Engineer: This site on a bacterial multi-ubiquitin domain-containing protein mixes acidic side chains, exposed backbone and small nonpolar patches, so a binder has to compete with water for much of it.

The target is: MAKDDNNGHRGGNPGQGGNPGQGGGGGSDHTVTIIVEGTAHEWTKKEITYDEVVTLEVSDYAQHPEITYSVTYKKGQGNKPEGDLAKGESVKVKDGMIFNVSETGQS

The starting design, a 92-residue minibinder, is: SLSRKEVVKGYQEVMNIYKKNGLNSREGILSPKDKEIFQYLKRQYRDAVNNGASADELEKIYLKVKKMVFYLIKKYPLKILLFKIKKLLKNN

Predicted complex (target, then binder):
């Protein structure tokens, strides 16, 4: 017996015509503003990685893999709103979250 | 005077201009002195933002940064042109 993807007419009750006001898909509530070295950036993901933070500040980061950066944050989510973000780690973002980025060995 | 939101957006735009012209490049467009002066202004703005400075305080620093960026663009036109040509050739 052949099975087709066009089985939309098999419903019992007729579908009713368009209803006013139906709920729709995902929202844009994931967009927050984060501050990196004083500059505001819009961020749509729920987390941000070390590499992503450094790239926002250092546009040629990928071309200089030998350079290591210190990344710290403040006003983060949860019960640890401040801390260090190490290479290979990520942290959840929050609107107004502050990141500081410095090349290692600079204070 | 500008609102805080307008200052924040303006600073973002100026920093984008700074980066697009290669002024942050390790290829050394800026003299060491100009780089030091600009880094000082950038740190002033960063610290003011992080400490919750008023829109008026942010605007004063932002305008100094803006003036410095456009001054640097006028000061180094050939180095900026070479940077843009080199970037174009790398992307091809």
């Amino acid at each position: 017996m052949a099975k087709d993807d066009n089985n939309g007419h098999r419903g019992g009750n007729p579908g009713q015509g368009g209803n006013p006001g139906q709920g729709g898909g995902g929202g844009s509530d994931h967009t927050v503003t984060i501050i990196v070295e004083g500059t505001a950036h819009e961020w749509t993901k729920k987390e941000i990685t070390y590499d992503e933070v450094v790239t926002l500040e250092v546009s040629d980061y990928a071309q200089h893999p030998e350079i290591t950066y210190s990344v710290t944050y403040k006003k983060g989510q949860g019960n640890k709103p401040e801390g260090d973000l190490a290479k290979g780690e990520s942290v959840k973002v929050k609107d107004g979250m502050i990141f500081n980025v410095s090349e290692t060995g600079q204070s | 005077s500008l609102s805080r939101k307008e200052v924040v957006k303006g600073y973002q735009e100026v920093m984008n201009i700074y980066k697009k012209n290669g002024l942050n490049s390790r290829e050394g467009i800026l003299s060491p002195k100009d780089k030091e002066i600009f880094q000082y202004l950038k740190r002033q703005y960063r610290d003011a933002v992080n400490n919750g400075a008023s829109a008026d305080e942010l605007e004063k620093i932002y305008l100094k940064v803006k003036k410095m960026v456009f001054y640097l663009i006028k000061k180094y036109p050939l180095k900026i042109l070479l940077f843009k040509i080199k970037k174009l050739l790398k992307n091809n």

Analyst: All structures and binding effects here are predicted by a model, and none is an experimental finding. The binder meets the target with helix 1, helix 2 and the loop between them.

Engineer: The first round is Y11F/Q12M, in helix 1. How does it fare?

Analyst: It is far less likely to bind, by the model. Binder Tyr11 grazes target Gly38 and Thr39, while binder Gln12 rests against Thr39 and hydrogen-bonds to the target's Ala40 backbone. The variant has no reliable placement. Methionine cannot replace that amide bond, a plausible cost, though the tyrosine hydroxyl disappears too. The start remains the running best.

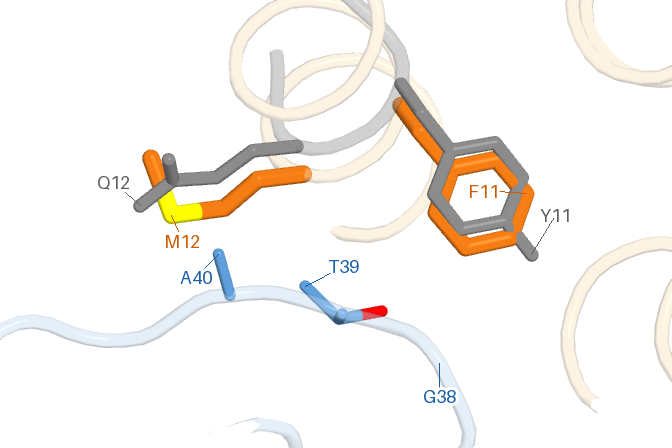
Y11F/Q12M beside target Gly38, Thr39 and Ala40, with old side chains gray, new ones orange and target residues blue. These views use one predicted model apiece and draw its polar contacts as dashes; the description keeps to bonds found in a majority of the models.

Engineer: What about K19N/N50V, one substitution in each helix?

Analyst: The pair is computed to be highly unfavorable. Binder Lys19 hydrogen-bonds to the backbone of target Leu56, and binder Asn50 to target Asn100. Afterward the model finds no convincing arrangement. Asparagine has less reach than lysine and valine has no polar side chain, so either could be responsible.

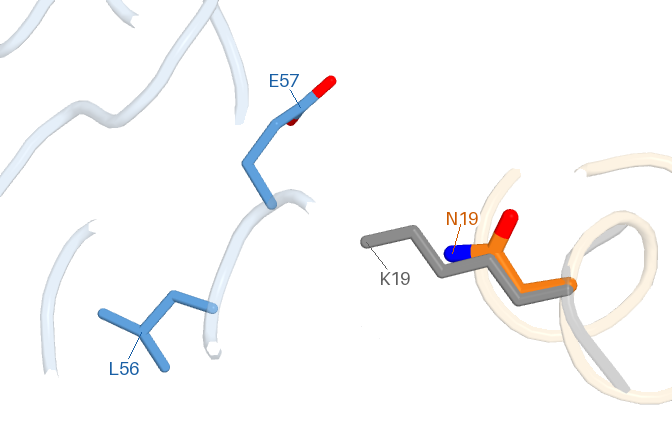
K19N near target Leu56 and Glu57, with the variant overlaid on the earlier pose.

Engineer: And K19T/R46I?

Analyst: This is expected to be a much weaker binder. Arg46, on binder helix 2, lies against target Glu37 and Gly38 and forms a salt bridge with Glu37. The variant cannot be placed with confidence. Removing two long, positive side chains probably suits this acidic surface poorly, but their effects cannot be separated here.

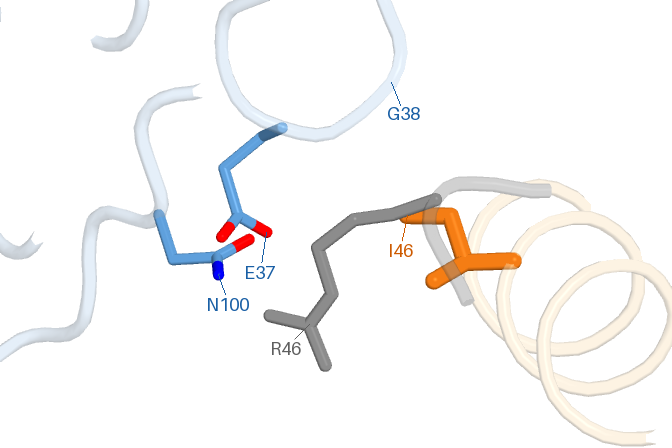
R46I beside target Glu37, Gly38 and Asn100.

Engineer: What does R26T/N50E do?

Analyst: It is about as likely to bind, by the model, and is not carried forward. Binder loop residue Arg26 touches target His64 and Ile67, hydrogen-bonds to Tyr69 and pairs with Glu103. In a shifted pose, Thr26 keeps that packing and hydrogen-bonds to target Asp60 and His64. Binder Glu50 trades the Asn100 bond for a salt bridge to target Lys74 and contact with Ile98. Gains may offset losses, including binder Glu27 approaching the like-charged target Asp60.

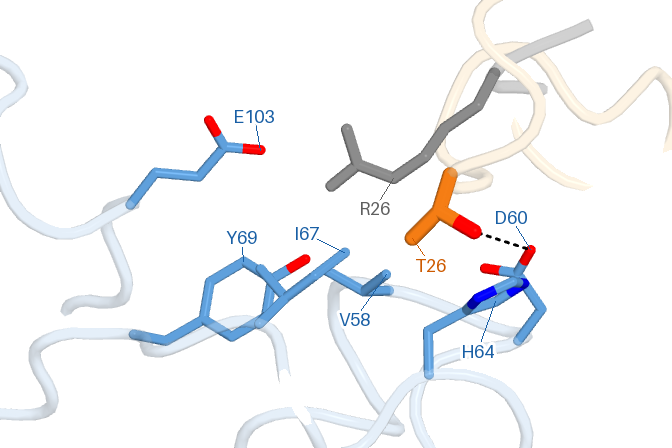
R26T among target Asp60, His64, Ile67, Tyr69 and Glu103.

Engineer: How about G52E, in the loop after helix 2?

Analyst: That substitution is computed to be favorable and enters the running best. Binder Gly52 has no lasting contact, whereas Glu52 forms a salt bridge with target Lys75. Binder Arg26 also settles against target Asp60. The likely benefit is pairing a positive charge that glycine could not reach.

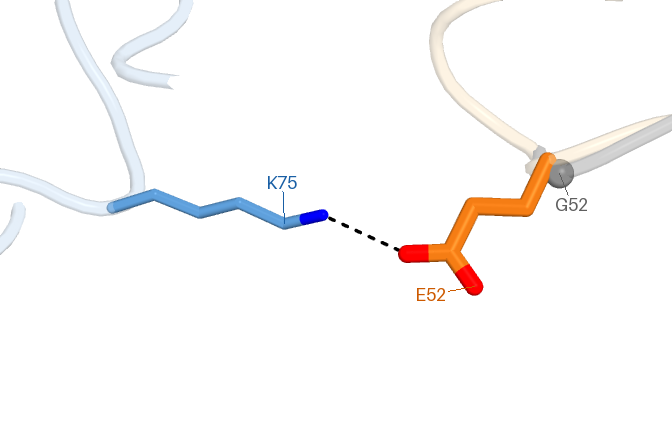
G52E and target Lys75, with the old binder overlaid on the new pose.

Engineer: With Glu52 in place, what happens with N50G?

Analyst: The design becomes far less likely to bind, by the model. In the running best, binder Asn50 leans on target Ile98, and with glycine no dependable complex emerges. Glycine removes that packing surface and may also loosen the end of helix 2.

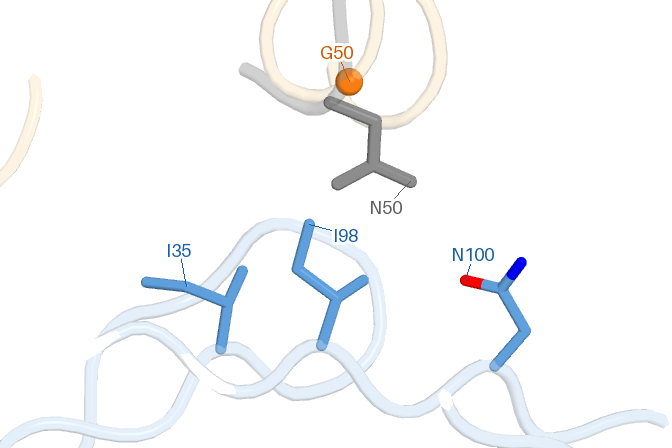
N50G near target Ile35, Ile98 and Asn100.

Engineer: And K19S by itself?

Analyst: A weaker binder is expected. The bond from binder Lys19 to the target's Leu56 backbone disappears, Ser19 finds no consistent partner, and the pose moves. Serine can donate a hydrogen bond, but it seems too short to deliver one here.

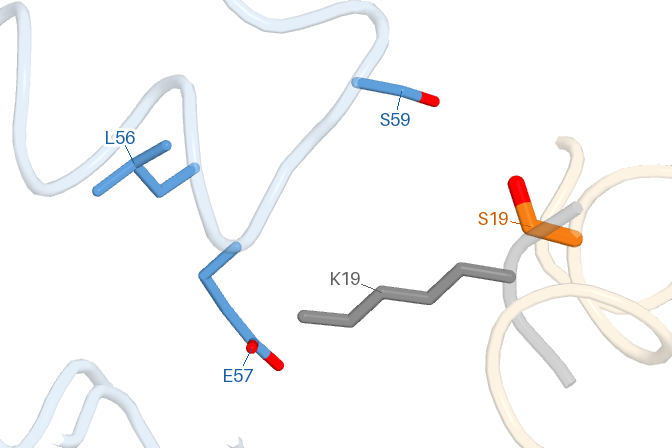
K19S beside target Leu56, Glu57 and Ser59.

Engineer: What comes of N24D, in the loop after helix 1?

Analyst: It is expected to be a much stronger binder and becomes the running best. Binder Asn24 and Asp24 both hydrogen-bond to target Ser59, and binder Lys19 gains a bond to the target's Glu57 backbone. A carboxylate may accept the serine's hydrogen bond better than an amide does, though these modest contact changes only partly explain so large an effect.

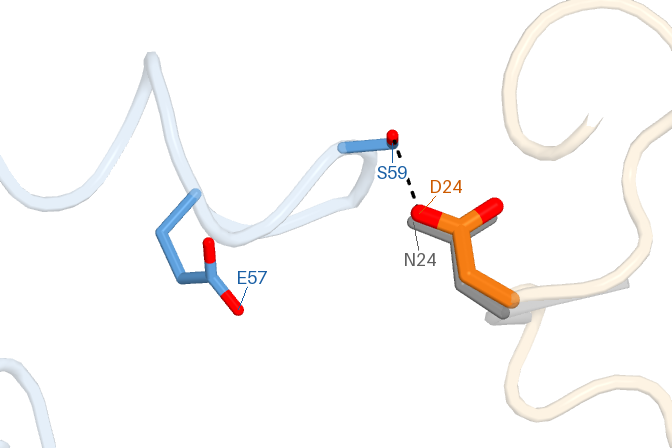
N24D beside target Glu57 and Ser59.

Engineer: How does M15L/R46K compare with that?

Analyst: It is computed to be strongly unfavorable. Binder Leu15 skims target Thr39 as methionine does, and binder Lys46 keeps arginine's packing and its salt bridge to target Glu37. The losses lie elsewhere: binder Lys19, Asp24 and Tyr45 let go of target Leu56, Ser59 and Gly38, respectively. Conservative substitutions can apparently disturb the wider fit, though neither can be singled out.

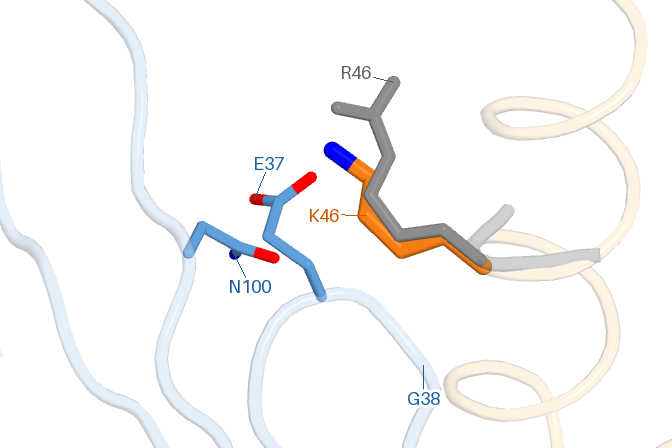
R46K near target Glu37, Gly38 and Asn100.

Engineer: What is the result for Y11E/R46P?

Analyst: By the model, it is much less likely to bind. Binder Tyr11 contacts target Thr39 and binder Arg46 pairs with target Glu37, but the variant has no trustworthy pose. Proline removes the positive charge and may distort helix 2, while glutamate replaces an aromatic ring with negative charge near an acidic surface. Both could contribute.

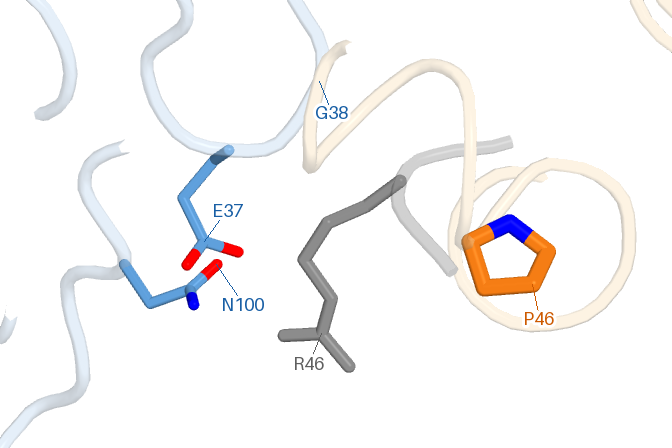
R46P near target Glu37, Gly38 and Asn100, with the variant overlaid on the earlier pose.

Engineer: And V49L, in helix 2?

Analyst: The substitution is computed to be unfavorable. Binder Val49 only brushes target Ile35 and Gly38. Leu49 sits against Gly38, but binder Tyr45 and Arg46 lose their contact with it. Despite gains elsewhere, including a salt bridge from binder Lys19 to target Glu57, the larger side chain may prop its neighbors away from the target.

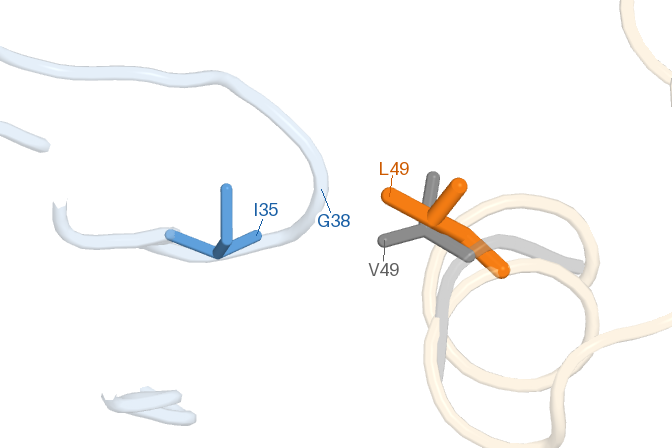
V49L beside target Ile35 and Gly38.

Engineer: Back in the first loop, what about R26P?

Analyst: That variant is expected to be a weaker binder. Binder Pro26 keeps arginine's contact with target His64 and Ile67 and adds Val58, but gives up the salt bridge to Glu103. The loop gains hydrogen bonds, yet binder Glu27 nears target Asp60, and binder Tyr11, Lys19 and Tyr45 lose contacts. Poorer charge matching and looser helix contacts may outweigh the gains.

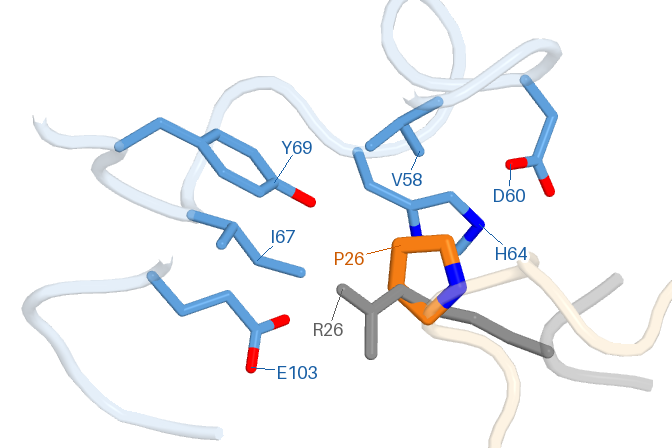
R26P among target Val58, Asp60, His64, Ile67 and Glu103.

Engineer: And R26Y?

Analyst: It is far less likely to bind, by the model. Binder Tyr26 also lies against target His64 and Ile67, and its backbone bonds to Asp60. The salt bridge to target Glu103 goes, and binder Tyr45 leaves target Gly38. Packing alone seems not to replace arginine, although the contacts do not explain why tyrosine costs more than proline.

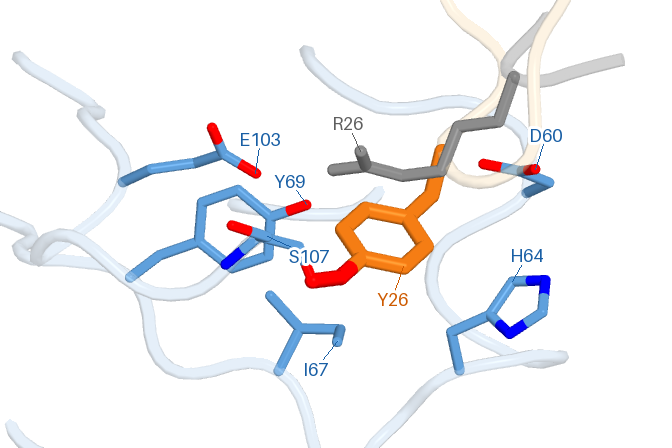
R26Y among target Asp60, His64, Ile67 and Glu103.

Engineer: What does the round with S25Y/R43G show?

Analyst: The design is more likely to bind, by the model, and both substitutions join the running best. Binder Ser25 has no persistent contact, whereas Tyr25 lies across target Ser59 and Asp60. Binder Asp24 adds a bond to the Ser59 backbone, and the backbone of binder Arg26 bonds to Asp60. Position 43, in binder helix 2, has no steady partner either way. The ring may help seat the loop, but its effect is not isolated.

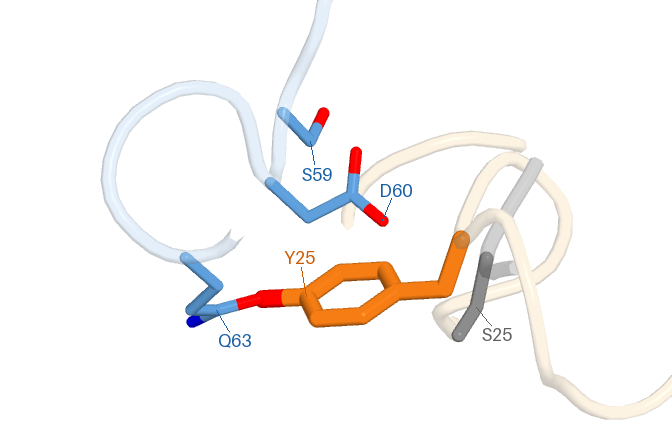
S25Y beside target Ser59, Asp60 and Gln63.

Engineer: How does D24L fare on that design?

Analyst: A much weaker binder is expected. Binder Asp24 hydrogen-bonds to both the side chain and the backbone of target Ser59. Leucine's side chain can do neither, and no credible pose remains, suggesting that this polar contact anchors the loop.

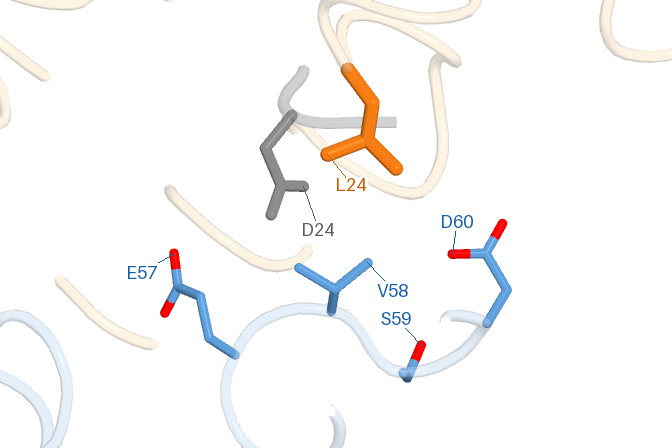
D24L near target Glu57, Val58, Ser59 and Asp60.

Engineer: What about Y11S/Q12H?

Analyst: Together they are computed to be unfavorable. Binder Ser11 loses tyrosine's contact with target Thr39. Binder His12 keeps glutamine's bond to the target's Ala40 backbone but lacks its bond to Glu42. Binder Lys42 swaps its salt bridge with target Glu57 for a bond to the Glu37 backbone, and binder Tyr45 leaves target Gly38. Either substitution might unsettle the helices.

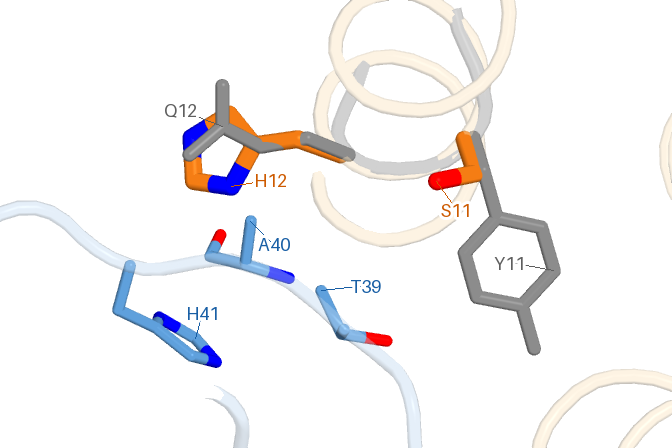
Y11S/Q12H beside target Thr39, Ala40 and His41, with the old binder overlaid on the new pose.

Engineer: And K19Q/Y25K?

Analyst: This one is less likely to bind, by the model. Binder Gln19 touches target Ser59 instead of bonding to the Leu56 and Glu57 backbone. Binder Lys25 keeps contact with target Asp60 but not Ser59, and binder Asp24 loses its bond to the Ser59 backbone. A positive charge beside Asp60 apparently does not repay the combined losses.

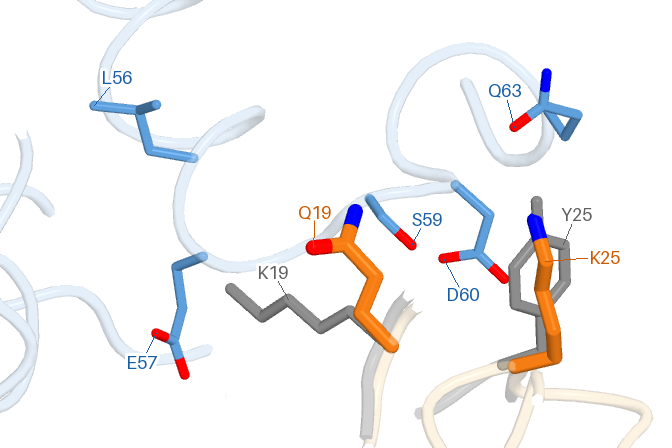
K19Q/Y25K near target Leu56, Glu57, Ser59 and Asp60.

Engineer: What happens with M15H/K19N?

Analyst: It is expected to be a weaker binder. Binder His15 makes fuller contact with target Thr39 than methionine does, but binder Asn19 merely grazes target Ser59, and lysine's bonds to the backbone vanish. Lost reach would fit the other substitutions at position 19, though histidine may share the cost.

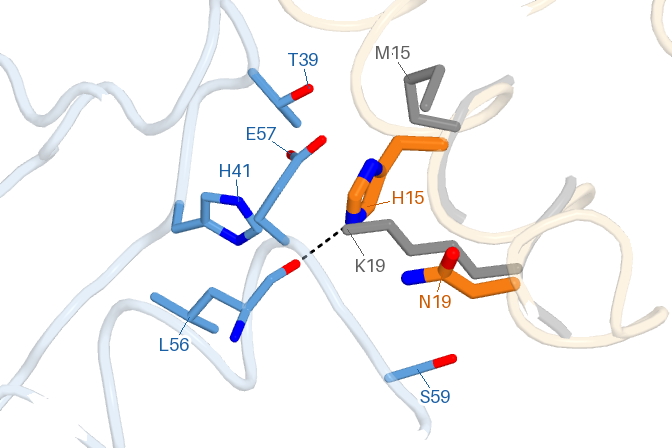
M15H/K19N near target Thr39, Leu56, Glu57 and Ser59.

Engineer: Which design is best overall?

Analyst: The one carrying N24D/S25Y/R43G/G52E, which is expected to be a much stronger binder than the start and has a confidently predicted interface.

Its sequence is: SLSRKEVVKGYQEVMNIYKKNGLDYREGILSPKDKEIFQYLKGQYRDAVNNEASADELEKIYLKVKKMVFYLIKKYPLKILLFKIKKLLKNN

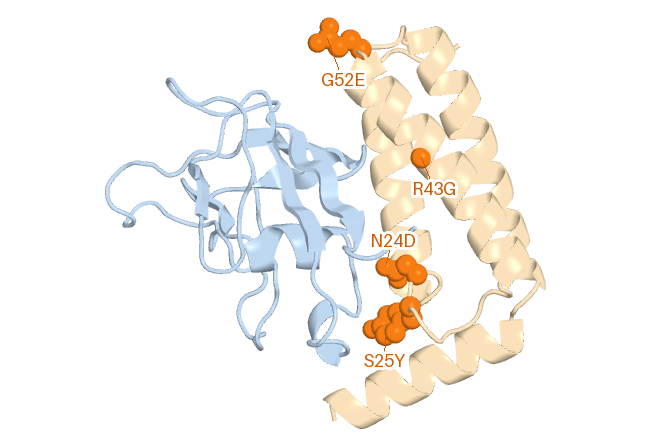
The whole final complex, with the target pale blue, the binder pale orange and side chains that differ from the start as orange spheres.

Engineer: So what does this target want from a binder?

Analyst: The predictions favor polar groups with suitable reach and charge. On binder helix 1, that means a long Lys19 donating to the target's Leu56 and Glu57 backbone, Gln12 bonding to target Ala40 and Glu42, and Tyr11 against target Thr39. In the binder loop, they favor Asp24 accepting bonds from target Ser59, an aromatic Tyr25 beside it (seen only with Gly43), and Arg26 spanning target His64, Ile67 and Glu103, although threonine is tolerated there alongside binder Glu50.

Along helix 2 and beyond, binder Lys42, Arg46 and Glu52 pair with target Glu57, Glu37 and Lys75, respectively. Binder Tyr45 and a compact Val49 cover target Gly38, while binder Asn50 bonds to target Asn100. On the binder, the predictions disfavor shorter side chains at 19, leucine at 24 or 49, proline or tyrosine at 26, and glycine at 50. They also favor keeping Tyr11, Gln12 and Arg46, though that evidence comes only from paired substitutions.